Engineer: The target is a group II intron maturase-specific domain-containing protein from Actinomycetes.

Target sequence: MRFTSFQPAMSREKLIEKGREVRSWRLHRRPNDTLIDLANAINSIVRGWMTYWGRFYREQMIPLLKRINNYLLRWARKKYRRLRGFKRLKAWWIRVTKFAPGLFAHWAWTHSFHPTGW

Starting nanobody: QLQLQESGPGLVKPSETLSLTCTVSGGSVLSRYYLDGWIRQPPGKGLEWIGHIYSNGGADYNPSLENRVTISVDTSKNQFSLKLSSVTAADTAVYYCARIRLSLGPEPSFYIEYRGQGTLVTVSS

Predicted structure:
């Protein structure tokens, strides 16, 4: 059986479901983990999403992937007191994503600095 | 205590593939604290980063080499490898395997913490 991008589609309902899955990872509540530990916990799942839907639904996935980045920023702020300010957090994010752009699978598509809830 | 040792041919013909292996002792490949990778130093020039691999199997490569380079890992042998295809004389260099400390605290730093002794690879007819 040939499985192509025609099935299944990336519906709004599927995006909501994956958003709930991202929230369930509680990345921001893992202060004892390194950033590499967090990447190892999610990369195979996220790479699977990117492979499965990425040919035709990449743009629809971007908001979901940006939510992951927001959880990583929240993690950094909770783990490191010196990163609780906007300037230091932004500098940190830019440096990490520039040096190790392949650390998280989804950083190939989006690693822009867009914290929410500031 | 941690040691890195390069191995592979010292002479490669133009257009062929340069292949090197790094054996890690005193530690494991794919550590949660390090990126494993390769650097090189062409004669009379500075160090040039080639690429590094992550514990998840993904890799980053120097854009100038991106379409010619592959780094891979064999965890059962505690080794990681470099393949650089379609070599020319410009690829003659001392090649080092390296462990890059990825200190991702509030002031991230990325530096070579360990490297091998280096192996000269000459690309010549």
């Amino acid at each position: 059986m040939r499985f192509t991008s025609f099935q299944p589609a990336m519906s709004r309902e599927k995006l909501i479901e994956k958003g709930r899955e991202v929230r369930s990872w509680r990345l921001h509540r893992r202060p004892n983990d390194t950033l590499i530990d967090l990447a190892n916990a999610i990369n195979s799942i996220v790479r699977g999403w990117m492979t499965y839907w990425g040919r035709f639904y990449r743009e629809q996935m971007i908001p979901l992937l940006k939510r992951i980045n927001n959880y990583l920023l929240r993690w950094a702020r909770k783990k490191y007191r010196r990163l609780r300010g906007f300037k230091r957090l932004k500098a940190w994010w830019i440096r990490v994503t520039k040096f190790a752009p392949g650390l998280f699978a989804h950083w190939a598509w989006t690693h822009s600095f867009h914290p929410t809830g500031w | 205590q941690l040691q890195l040792q390069e191995s592979g041919p010292g002479l490669v013909k133009p257009s062929e593939t340069l292949s090197l292996t790094c054996t890690v002792s005193g530690g494991s490949v794919l550590s949660r604290y390090y990126l494993d990778g390769w650097i090189r130093q062409p004669p009379g020039k500075g160090l040039e980063w080639i690429g590094h691999i992550y514990s998840n199997g993904g890799a980053d490569y120097n854009p100038s080499l991106e379409n010619r380079v592959t780094i891979s890992v064999d965890t059962s042998k505690n080794q990681f490898s470099l393949k650089l295809s379609s070599v020319t004389a410009a690829d003659t260099a001392v090649y080092y395997c390296a462990r890059i400390r990825l200190s991702l605290g509030p002031e991230p730093s990325f530096y070579i913490e360990y490297r091998g002794q280096g192996t000269l690879v000459t690309v010549s007819s």

All structures and binding outcomes here are predictions, with no affinity measurements behind them.

What does p.Asp60Ala + p.Phe110Trp do to the nanobody?

Analyst: Predicted binding is essentially unchanged, so the starting design remains our reference. In CDR2, Ala60 still meets target Pro101 but loses aspartate's hydrogen bond to the target's Gly102 backbone. In CDR3, Trp110 rests against target Phe99, as phenylalanine does.

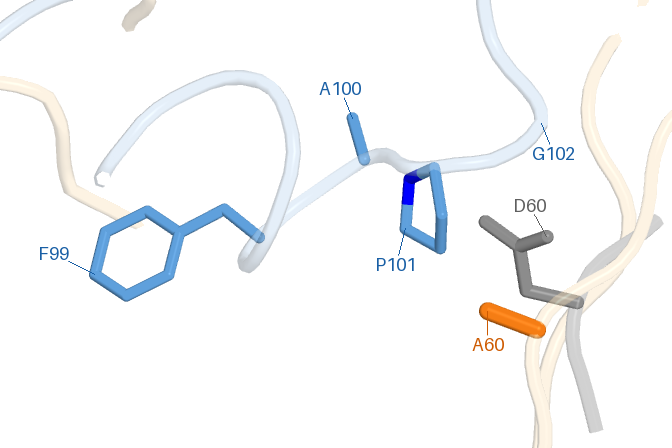
The p.Asp60Ala swap near target Pro101 and Gly102, with the old side chain gray, the new one orange and target residues blue. Each close-up shows one of several predicted models, with close polar atoms joined by dashes; the text goes by what most predictions agree on, which may be fewer bonds.

Engineer: And p.Leu102Val + p.Phe110Met, both in CDR3?

Analyst: This mutant is a far better predicted binder and becomes the reference. Both original residues contact target Phe99. Met110 stays there, while Val102 meets target Ile36 instead. A smaller side chain and a more flexible one may fit this hydrophobic surface better, though neither swap is isolated.

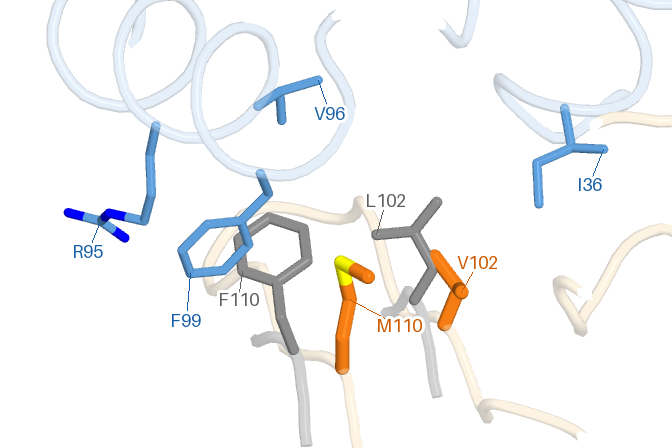
The p.Leu102Val + p.Phe110Met swaps with target Ile36, Val96 and Phe99.

Engineer: What about p.Arg32Tyr + p.Tyr34Phe in CDR1?

Analyst: Predicted binding is sharply reduced. Arg32's salt bridge to target Asp37 disappears, and neutral Tyr32 only grazes target Asn40. Binder position 34 has no lasting contact either way, so the missing charge is the likelier cause.

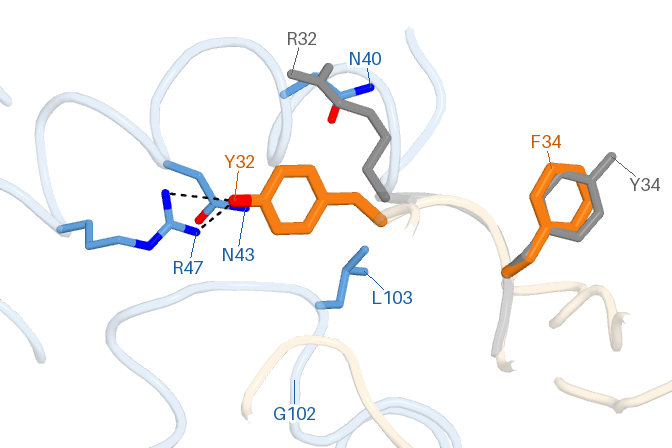
The p.Arg32Tyr + p.Tyr34Phe swaps near target Asn40 and Asn43, with the old binder overlaid on the new pose.

Engineer: How does p.Asp60Trp + p.Pro106Leu fare?

Analyst: The modelled interface deteriorates greatly. Trp60 gives up the bond to target Gly102. In CDR3, Leu106 keeps proline's contacts with target Tyr80, Arg82 and Leu83, but binder Leu104 loses its backbone hydrogen bond to target Trp92. Added bulk or a looser loop could be responsible.

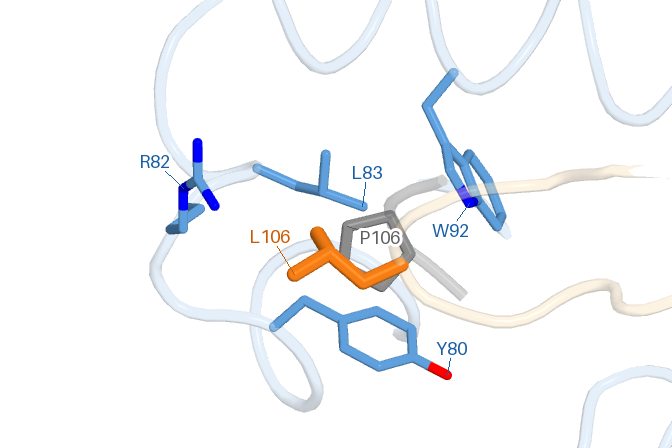
The p.Pro106Leu swap beside target Tyr80, Arg82, Leu83 and Trp92.

Engineer: And p.Ser55Tyr + p.Asn56Thr in CDR2?

Analyst: That is a poorer predicted binder. Tyr55 reaches target Ile36 and trades serine's hydrogen bond with target Asn40 for one with Asp37. Thr56 touches target Asn40 instead of Asn43 and Arg47. The new contacts apparently fail to replace the old polar ones.

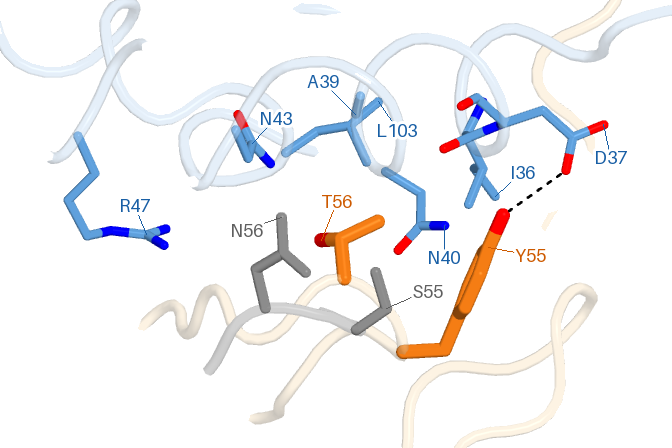
The p.Ser55Tyr + p.Asn56Thr swaps with target Ile36, Asp37, Asn40 and Asn43.

Engineer: What happens with p.Tyr34Val + p.Asp60Ile?

Analyst: Predicted binding is heavily reduced. The nanobody shifts, with Ile60 meeting target Lys98 rather than Pro101 and Gly102, and Val34 still making no stable contact. Binder Arg32 and Ser55 lose their polar links. Either swap could drive the movement.

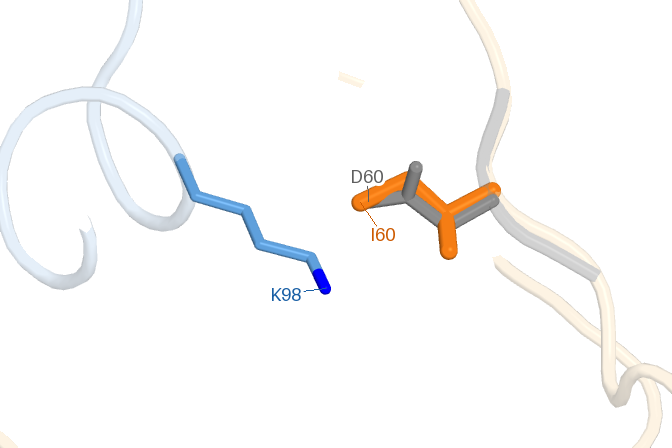
The p.Asp60Ile swap by target Lys98, with the old binder overlaid on the new pose.

Engineer: And p.Gly105Val + p.Ser109Trp in CDR3?

Analyst: Predicted binding stays about level, and the reference stands. Val105 loses glycine's backbone bond to target Trp92, and Trp109 loses serine's faint touch on target Phe99. New hydrogen bonds from binder Arg32 and His52 may compensate.

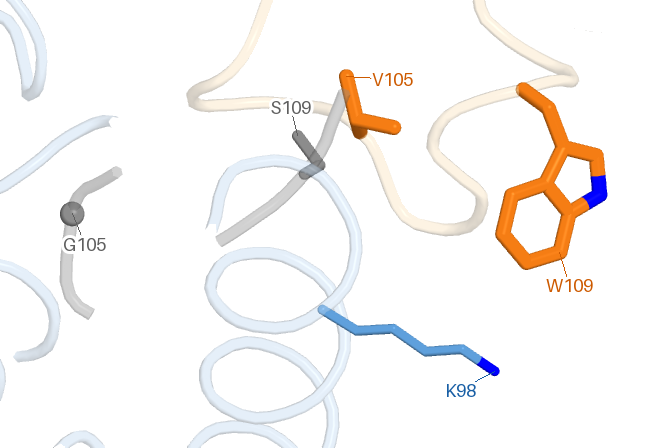
The p.Gly105Val + p.Ser109Trp swaps and target Lys98, with the old binder overlaid on the new pose.

Engineer: What about p.Tyr54Glu + p.Ser109Leu?

Analyst: It is a much poorer predicted binder. CDR2's Tyr54 lies against target Ala100, Gly102 and Leu103, whereas Glu54 merely brushes target Lys98 and Pro101 in a shifted pose. Leu109 remains peripheral, so a charge replacing the ring on this nonpolar patch is the probable problem.

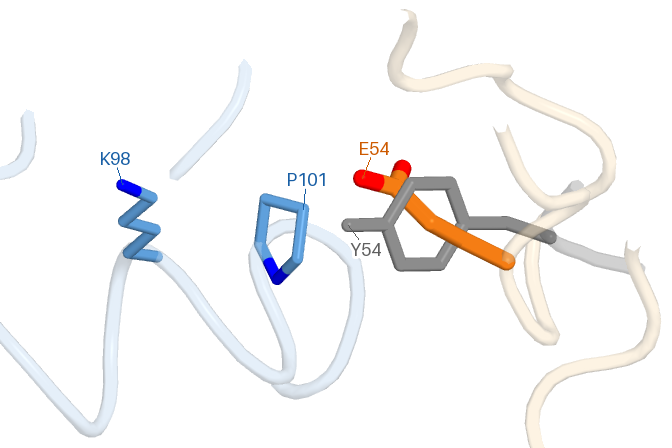
The p.Tyr54Glu swap near target Lys98 and Pro101, with the old binder overlaid on the new pose.

Engineer: And p.Tyr34Met + p.Ser109Phe?

Analyst: The modelled interface holds steady, and neither swap is kept. Met34, like tyrosine, has no persistent target contact, and Phe109, like serine, only skims target Phe99. That may explain the tolerance.

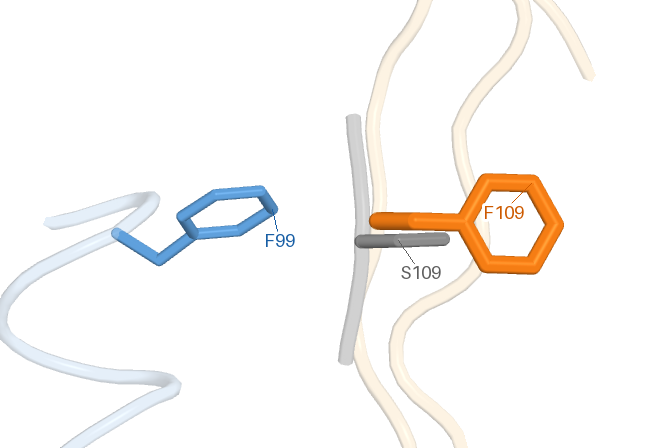
The p.Ser109Phe swap beside target Phe99.

Engineer: How about p.Tyr54Leu + p.Met110Phe?

Analyst: Predicted binding is greatly reduced. Leu54 retains target Gly102 but loses Ala100 and Leu103, suggesting that this patch needs a broad ring. Phe110 still meets target Phe99, but it reverses half of the earlier successful pair and may share the blame.

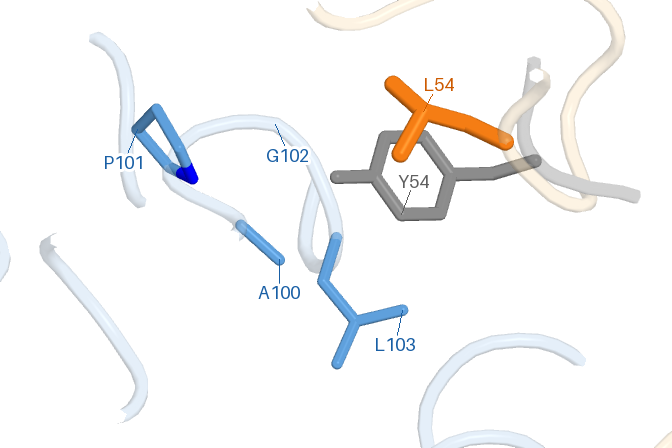
The p.Tyr54Leu swap with target Ala100, Gly102 and Leu103.

Engineer: What does p.Asn56Ser + p.Ala59Thr do in CDR2?

Analyst: The modelled interface improves, making this mutant the reference. Ser56 gives up asparagine's backbone bond to target Arg47, but hydrogen-bonds to target Asn40, Asn43 and the Leu103 backbone. Its small polar side chain seems to fit closely against the helix. Thr59 adds only a glancing contact with target Gly102, though its contribution cannot be separated.

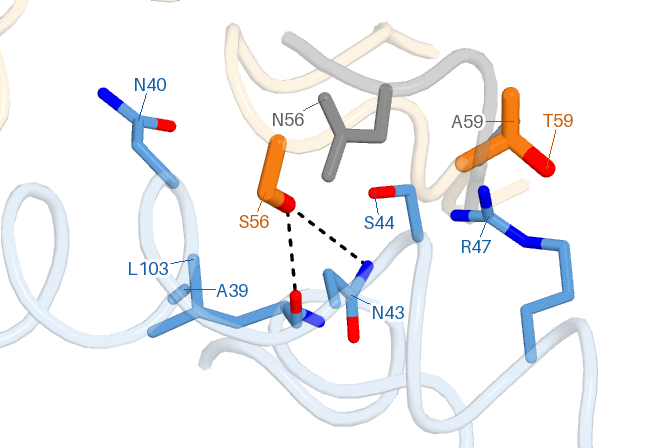
The p.Asn56Ser + p.Ala59Thr swaps with target Asn40, Asn43, Arg47 and Leu103.

Engineer: And p.Arg32Lys + p.Asp60Ser?

Analyst: This is a poorer predicted binder. Lys32 preserves the salt bridge to target Asp37, and Ser60 the bond to target Gly102. Binder Leu104 loses target Phe99, but the contacts offer no clear explanation.

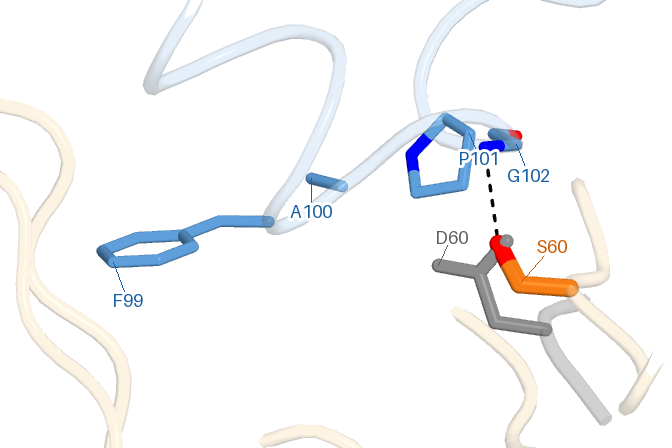
The p.Asp60Ser swap near target Pro101 and Gly102.

Engineer: What about p.Ser56Ala + p.Asp60Ser?

Analyst: The modelled interface deteriorates severely. Ala56 loses the hydrogen bonds to target Asn43 and Leu103, and binder Leu104 sheds several contacts. Ser60 again keeps aspartate's partners. Since the previous mutant shares Ser60 and suffers less, the missing hydroxyl at 56 probably matters.

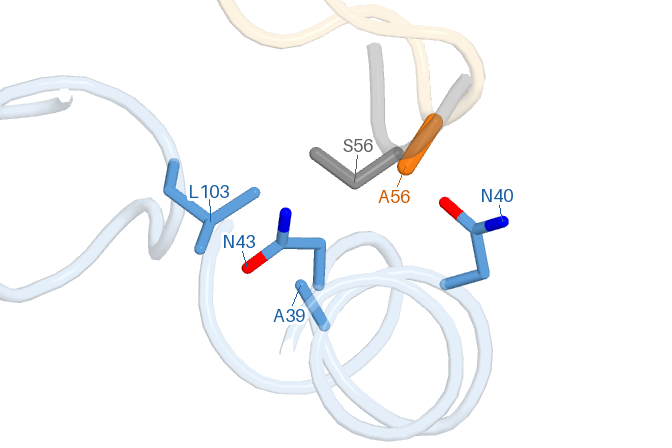
The p.Ser56Ala swap with target Asn40, Asn43 and Leu103.

Engineer: And p.Tyr54Phe + p.Asp60Asn?

Analyst: Predicted binding is reduced. Phe54 covers the same patch as tyrosine, while Asn60 loses the bond to target Gly102. The Ala60 mutant tolerates that loss, so tyrosine's hydroxyl may also count, although the contacts do not show how.

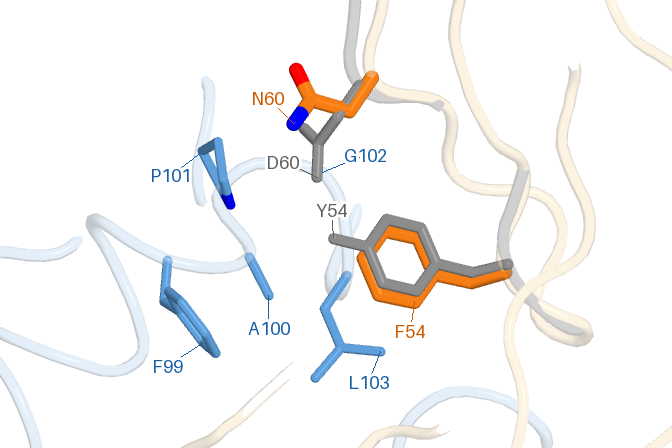
The p.Tyr54Phe + p.Asp60Asn swaps with target Phe99 through Leu103.

Engineer: How does p.Pro108Leu + p.Tyr111Arg in CDR3 fare?

Analyst: Predicted binding is improved, and this becomes the reference. Leu108 keeps proline's contacts with target Val96 and Phe99 and adds Arg95, while binder Leu104 gains target Val96. Leucine's reach plausibly helps cover this helix. Neither residue at binder position 111 makes lasting contact, but an indirect effect is possible.

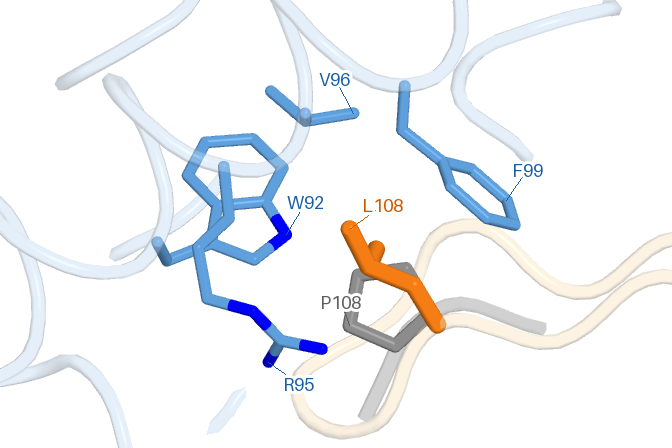
The p.Pro108Leu swap beside target Arg95, Val96 and Phe99.

Engineer: And p.Gly58Tyr + p.Ser109Val?

Analyst: The modelled interface deteriorates. In CDR2, Tyr58 replaces glycine's fleeting contacts with packing against target Gly102, Ala105 and Ala108, but binder Ser56 loses its backbone bonds to target Asn40 and Asn43. Val109 stays marginal, so the ring may be displacing a well-seated loop.

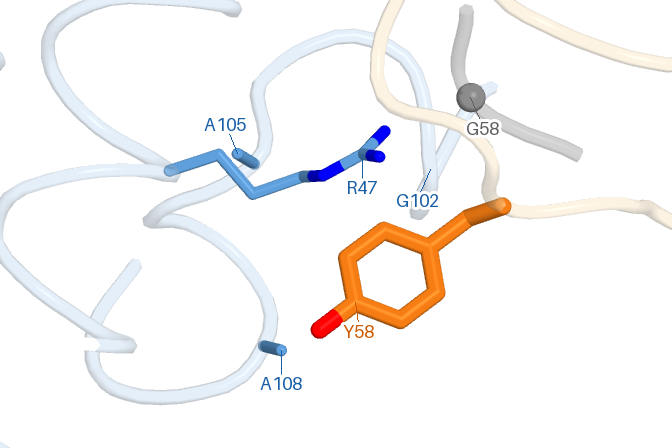
The p.Gly58Tyr swap with target Gly102, Ala105 and Ala108.

Engineer: What about p.Arg32Lys + p.Leu108Pro?

Analyst: It is a poorer predicted binder. Lys32 still pairs with target Asp37. Pro108 keeps leucine's partners and adds target Trp92, but binder Leu104 loses target Val96. That fits a preference for Leu108, though both Lys32 mutants decline, leaving the cause unresolved.

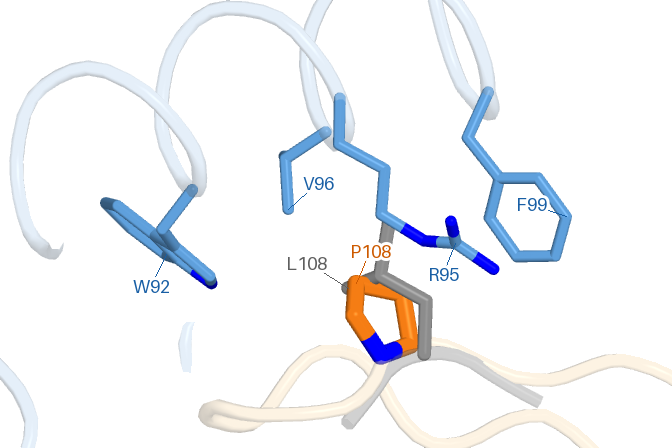
The p.Leu108Pro swap beside target Trp92, Arg95, Val96 and Phe99.

Engineer: Which design is best overall?

Analyst: The one carrying p.Asn56Ser + p.Ala59Thr + p.Leu102Val + p.Pro108Leu + p.Phe110Met + p.Tyr111Arg, a far better predicted binder than the start.

Its sequence: QLQLQESGPGLVKPSETLSLTCTVSGGSVLSRYYLDGWIRQPPGKGLEWIGHIYSSGGTDYNPSLENRVTISVDTSKNQFSLKLSSVTAADTAVYYCARIRVSLGPELSMRIEYRGQGTLVTVSS

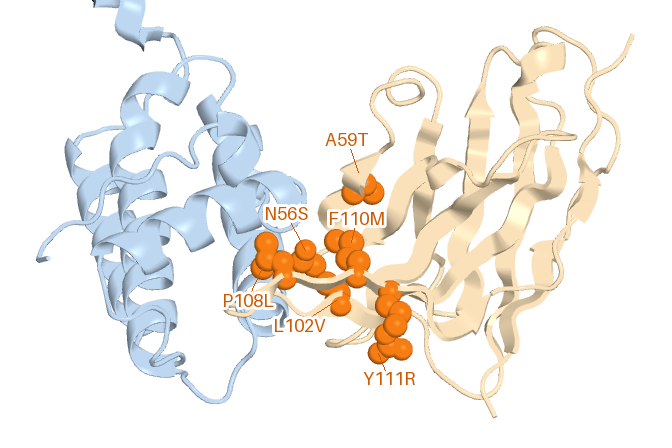
The final complex, with the target pale blue, the binder pale orange and side chains that differ from the start as orange spheres.

Engineer: What does this target want from a binder?

Analyst: The predictions favor nonaromatic hydrophobic side chains in CDR3, with Leu104, Leu108 and Met110 gathered around target Phe99, and Val102 accompanying Met110. Binder Pro106 and Glu107 hold the target loop around Arg82.

In CDR2, they favor Tyr54 against the target's Ala100 to Leu103 loop, small hydrogen-bonding serines at 55 and 56 facing target Asn40 and Asn43, and Asp60 by target Gly102, although alanine appears tolerable there. In CDR1, they favor Arg32 opposite target Asp37.

They argue against losing the binder's charge at 32, ring at 54 or hydroxyl at 56, and against bulk at 55, 58 or 60. Enlarging 109 brings no evident gain. Because every mutant pairs two swaps, these single-position preferences remain inferences.